The target was the polymerase beta nucleotidyltransferase domain-containing protein from Nostocales.

Target sequence: MSSIDASDNYLIKVILEQVKNWAEKRSEILALALVGSYARGEATLESDIDLMVIASDTDVFRQNYDWMHQINWESINYKIQKWNDADYGVVWSRHIYLCNSKSNSKSSSKNNLFNDLTNKLKVEISFGLPIWASIQPIDSGTFGVVSRGCKIIYDPQDILTNLVSKIDCQK

Starting minibinder: PTSFADLPELDRATIPFVDTPELREKFRQYVRENPGATEAEIIAAMRQNAHLALLSDDALAVLIRRLQ

A model of the two together, with the target as the first chain:
Amino acid sequence: MSSIDASDNYLIKVILEQVKNWAEKRSEILALALVGSYARGEATLESDIDLMVIASDTDVFRQNYDWMHQINWESINYKIQKWNDADYGVVWSRHIYLCNSKSNSKSSSKNNLFNDLTNKLKVEISFGLPIWASIQPIDSGTFGVVSRGCKIIYDPQDILTNLVSKIDCQK
Amino acid sequence: PTSFADLPELDRATIPFVDTPELREKFRQYVRENPGATEAEIIAAMRQNAHLALLSDDALAVLIRRLQ
């Protein structure tokens, strides 16, 4: 958990563990980072979890839906409710909507109001080719994402480490 | 190890994160509708929510005391 600091909460910790475990088993995945409000320490329970994946081949993930079920959501009491894709040009994203794996089964407890609490969670996994993380030149969109907060989760080839270092020098 | 300060760091970070206005409202409603409920019963009920289930029993006990 080298990039997850001690101030993280259980929710982000368990999500990142499961996604990292999956990512390490996929040879196409070169790097994984947390971005967005969770990376900035500004997240609330309503915030999306934003992840950036650098992959040698992004089409293998875009054209296949089995991999998102290989992430062990059930071990942390979530299941996939629905998903959709968004294309931003240089990246595309799978928006995965998770819900409680034990929820709403005509609750056997007549007074269990805690089942009615919002317990939905959205994980956005964005995929980019190595060019997204290029340092000659650094893409302006990439600069924007990384400069606003980037916690490196898995980076065996130092792709994201080199990018972050270069961006920090230009600030 | 039942006070907030004695909880593991992750429990301490998670309690304020899940302590939302929605939770406070649902807790007040639960107590009104279940006036004899024990702490153990409230903990068991809370564990049916995926977010609250992340907390240890000690952390849930601390959360319950905060909500009162």
């Amino acid at each position: 958990m080298s990039s997850i600091d001690a101030s993280d909460n259980y929710l982000i910790k368990v999500i990142l563990e499961q996604v990292k475990n999956w990512a390490e088993k996929r040879s196409e995945i070169l790097a994984l980072a947390l971005v967005g409000s969770y990376a900035r320490g500004e997240a609330t329970l309503e915030s999306d979890i934003d992840l950036m994946v650098i992959a040698s081949d992004t089409d293998v993930f875009r054209q296949n839906y089995d991999w998102m079920h290989q992430i062990n959501w059930e071990s942390i009491n979530y299941k996939i409710q629905k998903w959709n894709d968004a294309d931003y040009g240089v990246v595309w994203s799978r928006h995965i909507y998770l819900c409680n794996s034990k929820s709403n089964s005509k609750s056997s407890s007549k007074n269990n109001l805690f089942n009615d609490l919002t317990n939905k969670l959205k994980v956005e996994i964005s995929f980019g080719l190595p060019i997204w993380a290029s340092i000659q030149p650094i893409d302006s969109g990439t600069f924007g994402v990384v400069s606003r907060g980037c916690k490196i989760i898995y980076d065996p080839q130092d792709i994201l480490t080199n990018l972050v270092s270069k961006i920090d020098c230009q600030k | 190890p039942t006070s907030f300060a004695d909880l593991p760091e992750l429990d301490r970070a998670t309690i304020p994160f899940v302590d939302t206005p929605e939770l406070r409202e649902k807790f007040r409603q639960y107590v009104r509708e279940n006036p004899g409920a024990t702490e153990a019963e409230i903990i068991a009920a809370m564990r049916q929510n995926a977010h609250l289930a992340l907390l240890s029993d000690d952390a849930l006990a601390v959360l319950i005391r905060r909500l009162q």

Every structure and every judgment of binding below came from computation, not from measurement.

## L10A in helix 1

The interaction made by the L10A variant was predicted to stay about as strong as that of the starting design, which remained the parent. The binder's Leu10 had rested against target Asn9, Tyr10 and Lys13, whereas alanine reached only Tyr10. A salt bridge appearing between binder Lys26 and target Asp116 may have helped offset the loss.

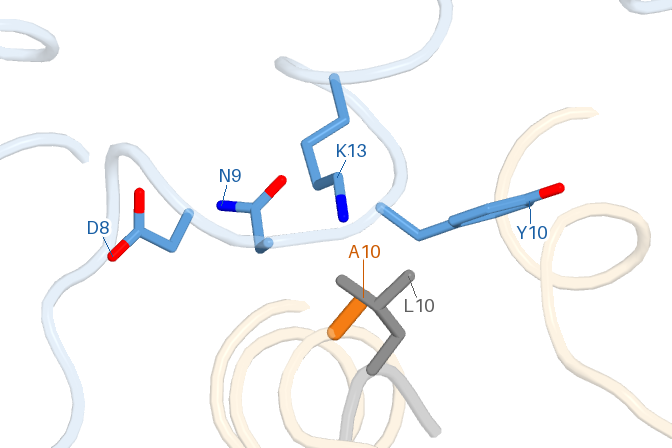
L10A beside target Asp8, Asn9, Tyr10 and Lys13, with the old side chain gray, the new one orange and target residues blue. Throughout, dashed lines are the polar contacts of just the one model drawn; the text follows the consensus of the predictions, so the two can differ.

## I42Q in helix 3

In the I42Q variant, predicted recognition of the target was intact, and the parent stayed. Binder Ile42 had only grazed target Phe114, and glutamine made no lasting contact, so there was probably little to lose.

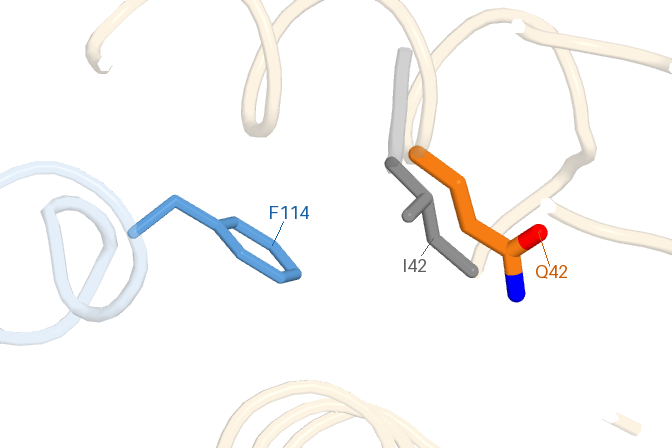
I42Q near target Phe114.

## T14S in helix 1

The computed verdict on T14S was essentially unchanged binding, and the swap was not kept. Serine preserved the hydrogen bond from binder Thr14 to the backbone of target Tyr10 but gave up its packing against that residue. Threonine's extra methyl group appeared dispensable.

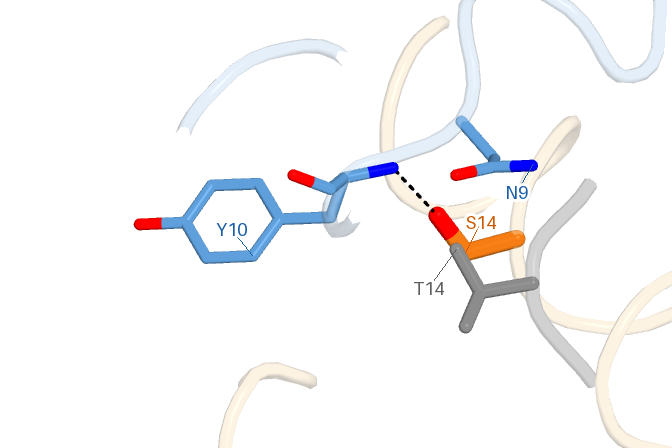
T14S with target Asn9 and Tyr10.

## Y30E in helix 2

When introduced into this binder, Y30E had little effect on predicted binding and was set aside. Binder Tyr30 had lain against target Leu113 and Phe114. Glutamate still touched Phe114, suggesting that the contact did not require an aromatic ring.

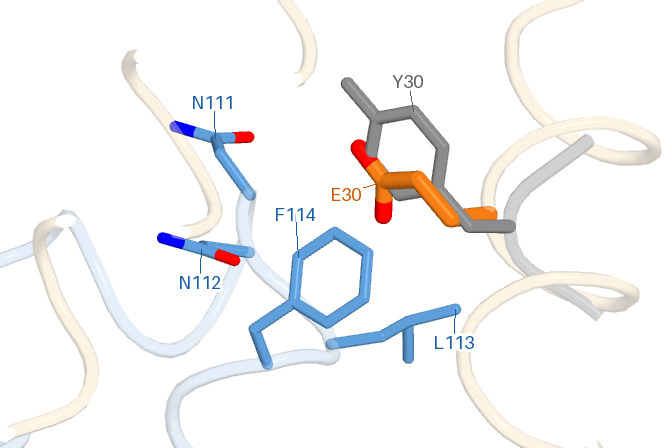
Y30E alongside target Asn112, Leu113 and Phe114.

## F17V in helix 1

If tested, F17V would be expected to come out behind the parent, so it was dropped. Binder Phe17 had nestled among target Asn9, Leu11, Tyr38, Thr44 and Leu45. The variant could not be placed reliably on the target, leaving its contacts unknown, but valine was plausibly too short to replace the ring.

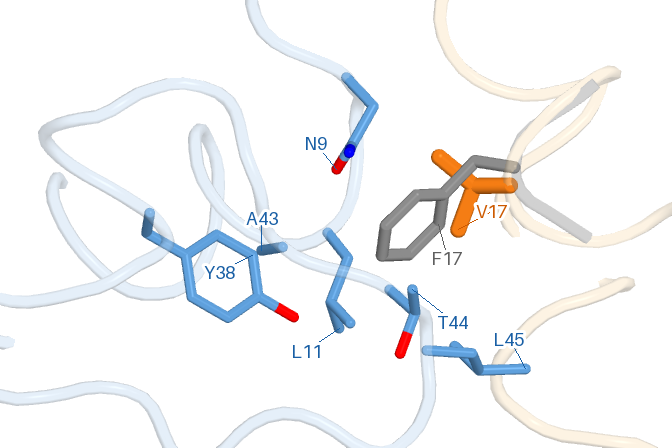
F17V, laid onto the earlier design's pose, among target Asn9, Leu11, Tyr38, Thr44 and Leu45.

## H51V in the loop after helix 3

As for H51V, the binder ended up binding far better in the prediction, and this design became the parent. Binder His51 had touched target Leu45, Tyr78 and Asn119 and hydrogen-bonded to Tyr78. Valine gave up that bond and settled against target Leu11 and Leu45. A compact nonpolar group probably suited these leucines better than a polar ring, which is costly to remove from water.

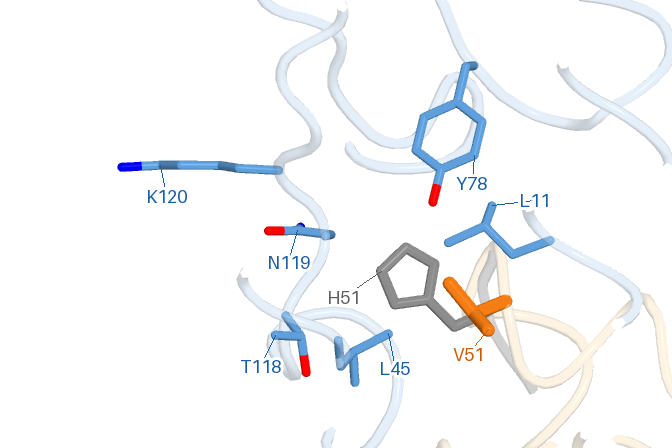
H51V with target Leu11, Leu45, Tyr78 and Asn119.

## F17Q in helix 1

The interaction made by the F17Q variant lost predicted strength against the new parent, and the swap was discarded. The binder's glutamine hydrogen-bonded to target Asn9 and touched Leu45, but lost the ring's contacts with Leu11, Tyr38 and Thr44. The polar bond apparently could not repay the missing packing.

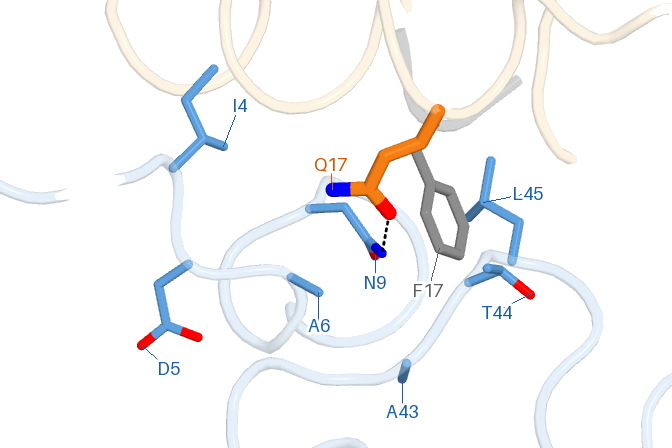
F17Q near target Asn9, Thr44 and Leu45.

## F17V on the Val51 parent

With F17V on this parent, predicted recognition of the target was far poorer, and phenylalanine was retained. Of the ring's target partners, valine reached only Leu45, and binder Val51 also lost touch with target Leu11. Being hydrophobic was evidently not enough at position 17 without size and reach.

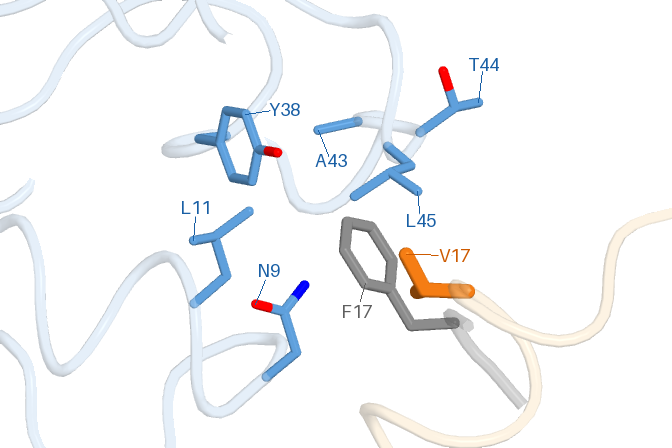
F17V with target Asn9, Leu11, Tyr38, Thr44 and Leu45.

## L10F in helix 1

The computed verdict on L10F was greatly reduced binding, so the parent stood. Binder Leu10 had contacted target Asp8, Asn9, Tyr10 and Lys13, while phenylalanine met Tyr10 and Val14. Binder Thr14 lost its hydrogen bond, and binder Leu54 came away from target Tyr10 and Val14. In this parent, the swap seemed to unsettle the neighboring contacts.

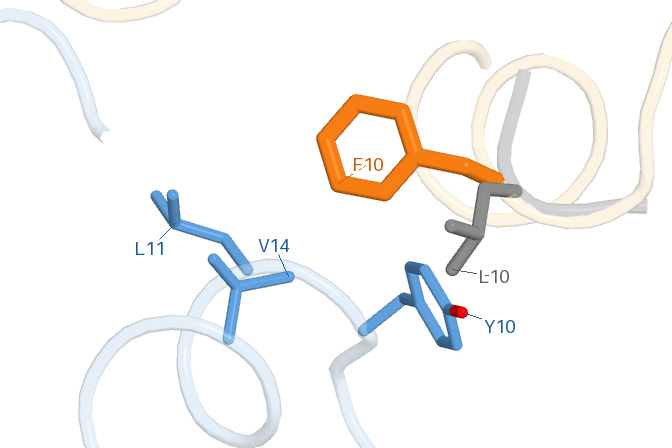
L10F, with the old binder laid onto the new pose, beside target Tyr10, Leu11 and Val14.

## M46Q in helix 3

When introduced, M46Q severely impaired predicted binding and was not carried forward. Binder Met46 had leaned on target Phe114, and the variant yielded no trustworthy bound arrangement. Glutamine is similar in length, so its polar amide may have been a poor substitute for methionine's greasy tip, either against that ring or within the binder's fold.

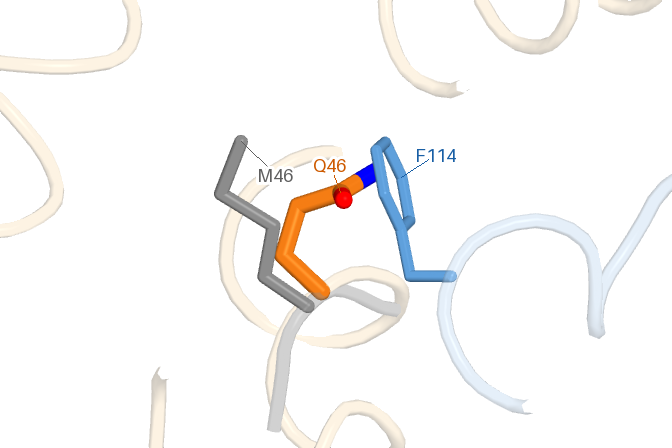
M46Q, laid onto the earlier design's pose, next to target Phe114.

## A13S in helix 1

In a test, A13S would be expected to finish ahead of the parent, and it joined H51V in the new one. Binder Ala13 had simply touched target Asp8, whereas serine hydrogen-bonded to its backbone. Binder Phe4 also gained contact with target Ile4. A small hydroxyl likely suited this loop, where backbone groups were available as partners.

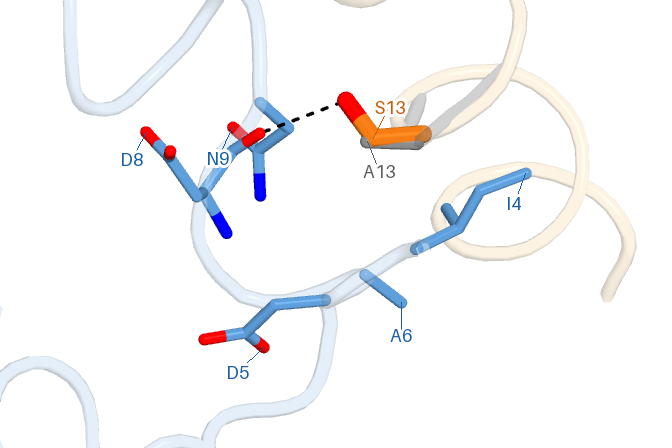
A13S with target Ile4, Asp8 and Asn9.

## P16E in helix 1

As for P16E, the binder was modelled as binding better, and this swap also passed into the parent. Binder Pro16 had hardly reached target Ala6, while glutamate lay against target Ile4. Farther away, binder Asn49 and Ala50 gained hydrogen bonds to target Thr118 and Asn77, although some hydrophobic contacts lapsed. With no salt bridge from the glutamate, the benefit may have come from its reach or from removing a helix-straining proline.

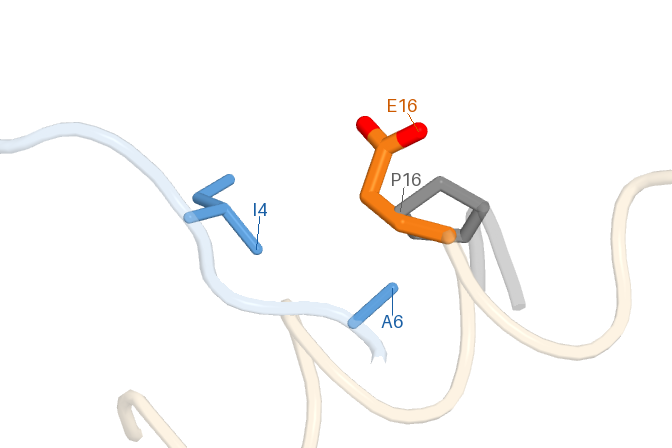
P16E near target Ile4 and Ala6.

## L10I in helix 1

The interaction made by the L10I variant kept roughly the parent's predicted strength, and leucine stayed. The binder's isoleucine touched the same target residues, Asn9, Tyr10 and Lys13, as befitted an isomer. Gains and losses elsewhere apparently balanced.

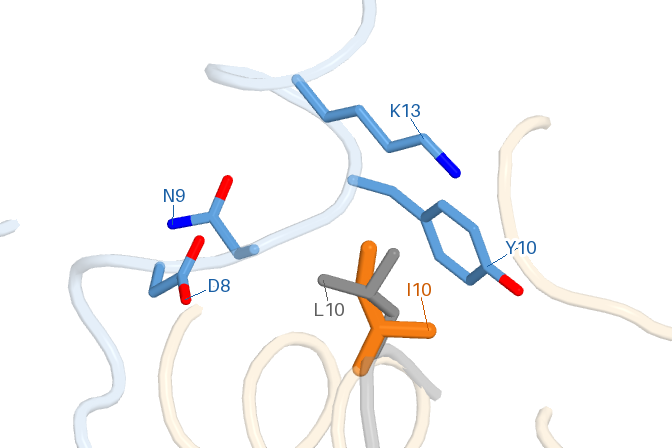
L10I beside target Asn9, Tyr10 and Lys13.

## L10Y in helix 1

In the L10Y variant, computed recognition of the target was preserved, and the parent was unchanged. The binder's tyrosine kept leucine's contacts and added target Asp8. Bulk alone therefore could not explain the L10F result. The hydroxyl or the different parent might have mattered, but the contacts did not settle this.

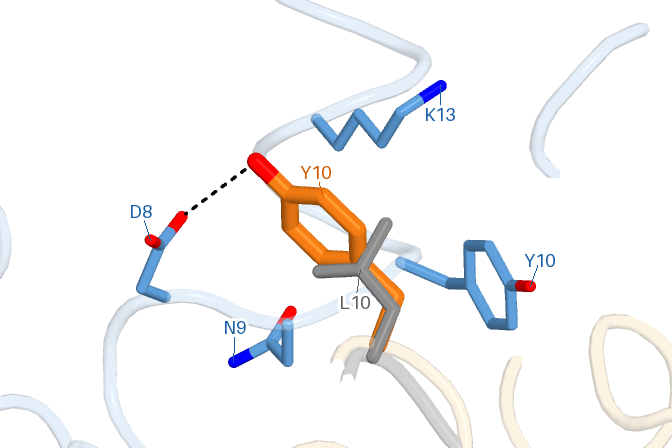
L10Y beside target Asp8, Asn9, Tyr10 and Lys13.

## K26S in helix 2

The predicted verdict on K26S was about the same binding, and it was not adopted. Binder Lys26 had stretched along target Leu113, Phe114 and Leu117 and formed a salt bridge with Asp116. Serine touched only Phe114. The charge pair may have been worth little, or renewed contacts from binder Val51 and Leu54 may have compensated.

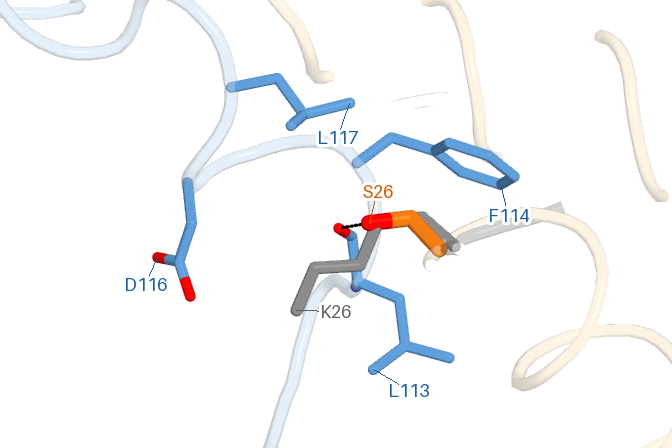
K26S with target Leu113, Phe114, Asp116 and Leu117.

## F17Q on the Ser13 and Glu16 parent

When introduced into this parent, F17Q greatly weakened predicted binding and was again discarded. Glutamine hydrogen-bonded to target Asn9 and the backbones of Ala6 and Asp8, but lost the ring's hold on Tyr38 and Thr44. Binder Phe4 and Glu16 also left target Ile4. Even this richer bonding seemed unable to replace a well-seated aromatic group.

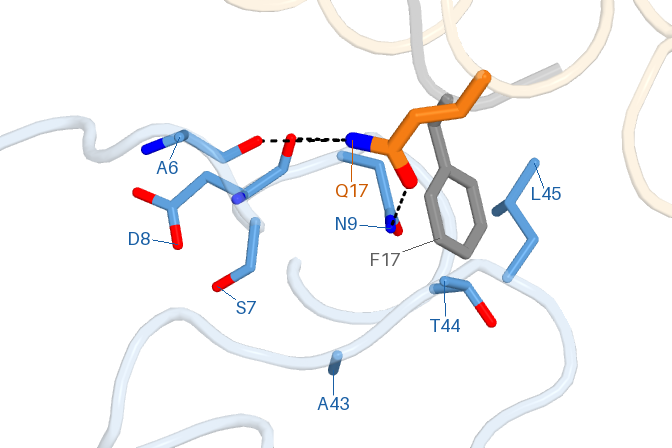
F17Q among target Ala6, Asp8, Asn9, Thr44 and Leu45.

## R47K in helix 3

If tested, R47K should come out about level with the parent according to the model, so arginine stayed. Either side chain at binder position 47 only brushed target Lys102, and the swap conserved the positive charge.

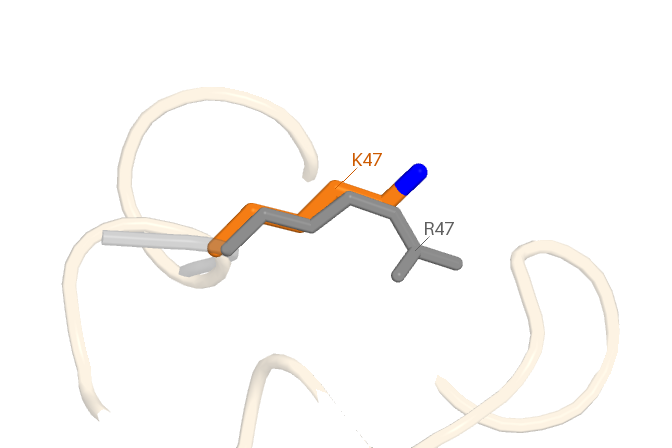
R47K, with no target residue close enough to be drawn.

## E33A in helix 2

As for E33A, the binder was predicted to bind about as well as before, and the swap was left out. Binder Glu33 had only skimmed target Leu113, and alanine made no persistent contact, as expected at the edge of an interface.

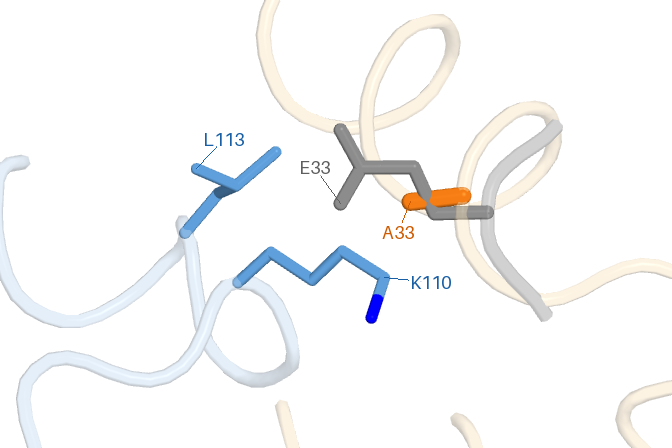
E33A near target Lys110 and Leu113.

## What the predictions favored

The best design combined H51V, A13S and P16E. It was predicted to bind far better than the starting design, with a confidently modelled interface.

Final minibinder: PTSFADLPELDRSTIEFVDTPELREKFRQYVRENPGATEAEIIAAMRQNAVLALLSDDALAVLIRRLQ

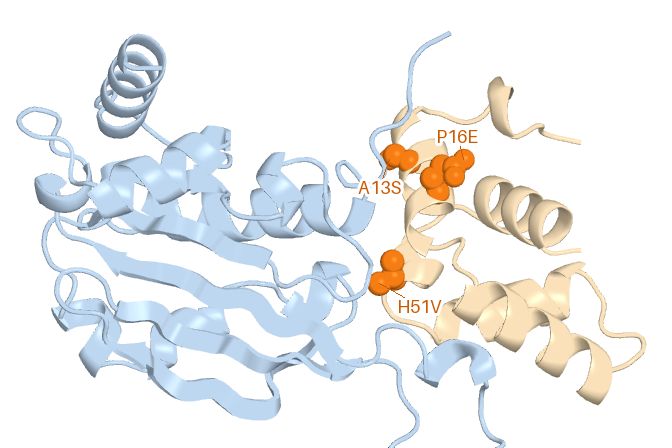
The final complex, with the target pale blue, the binder pale orange and side chains that differ from the start as orange spheres.

The predictions favored a large aromatic residue at binder position 17, against target Tyr38, Thr44 and Leu45, and nonpolar Met46 against target Phe114. Binder Leu23 and Phe27 also met Phe114 but were never varied. At binder position 51, compact, hydrophobic valine was preferred to histidine, although its target partners had shifted to Tyr78 and Thr118 in the final model. Along the target's N-terminal loop, the predictions favored a small hydrogen-bond donor at binder position 13, facing the Asp8 backbone, and glutamate over proline at 16, beside Ile4.

Binder positions 14, 26, 30, 33, 42 and 47 tolerated the swaps tried, and position 10 accepted alanine, isoleucine and tyrosine. The changes to avoid, on these predictions, were phenylalanine at 10 (tried on only one parent), glutamine at 46, and above all a small or polar replacement for Phe17, even one that added hydrogen bonds.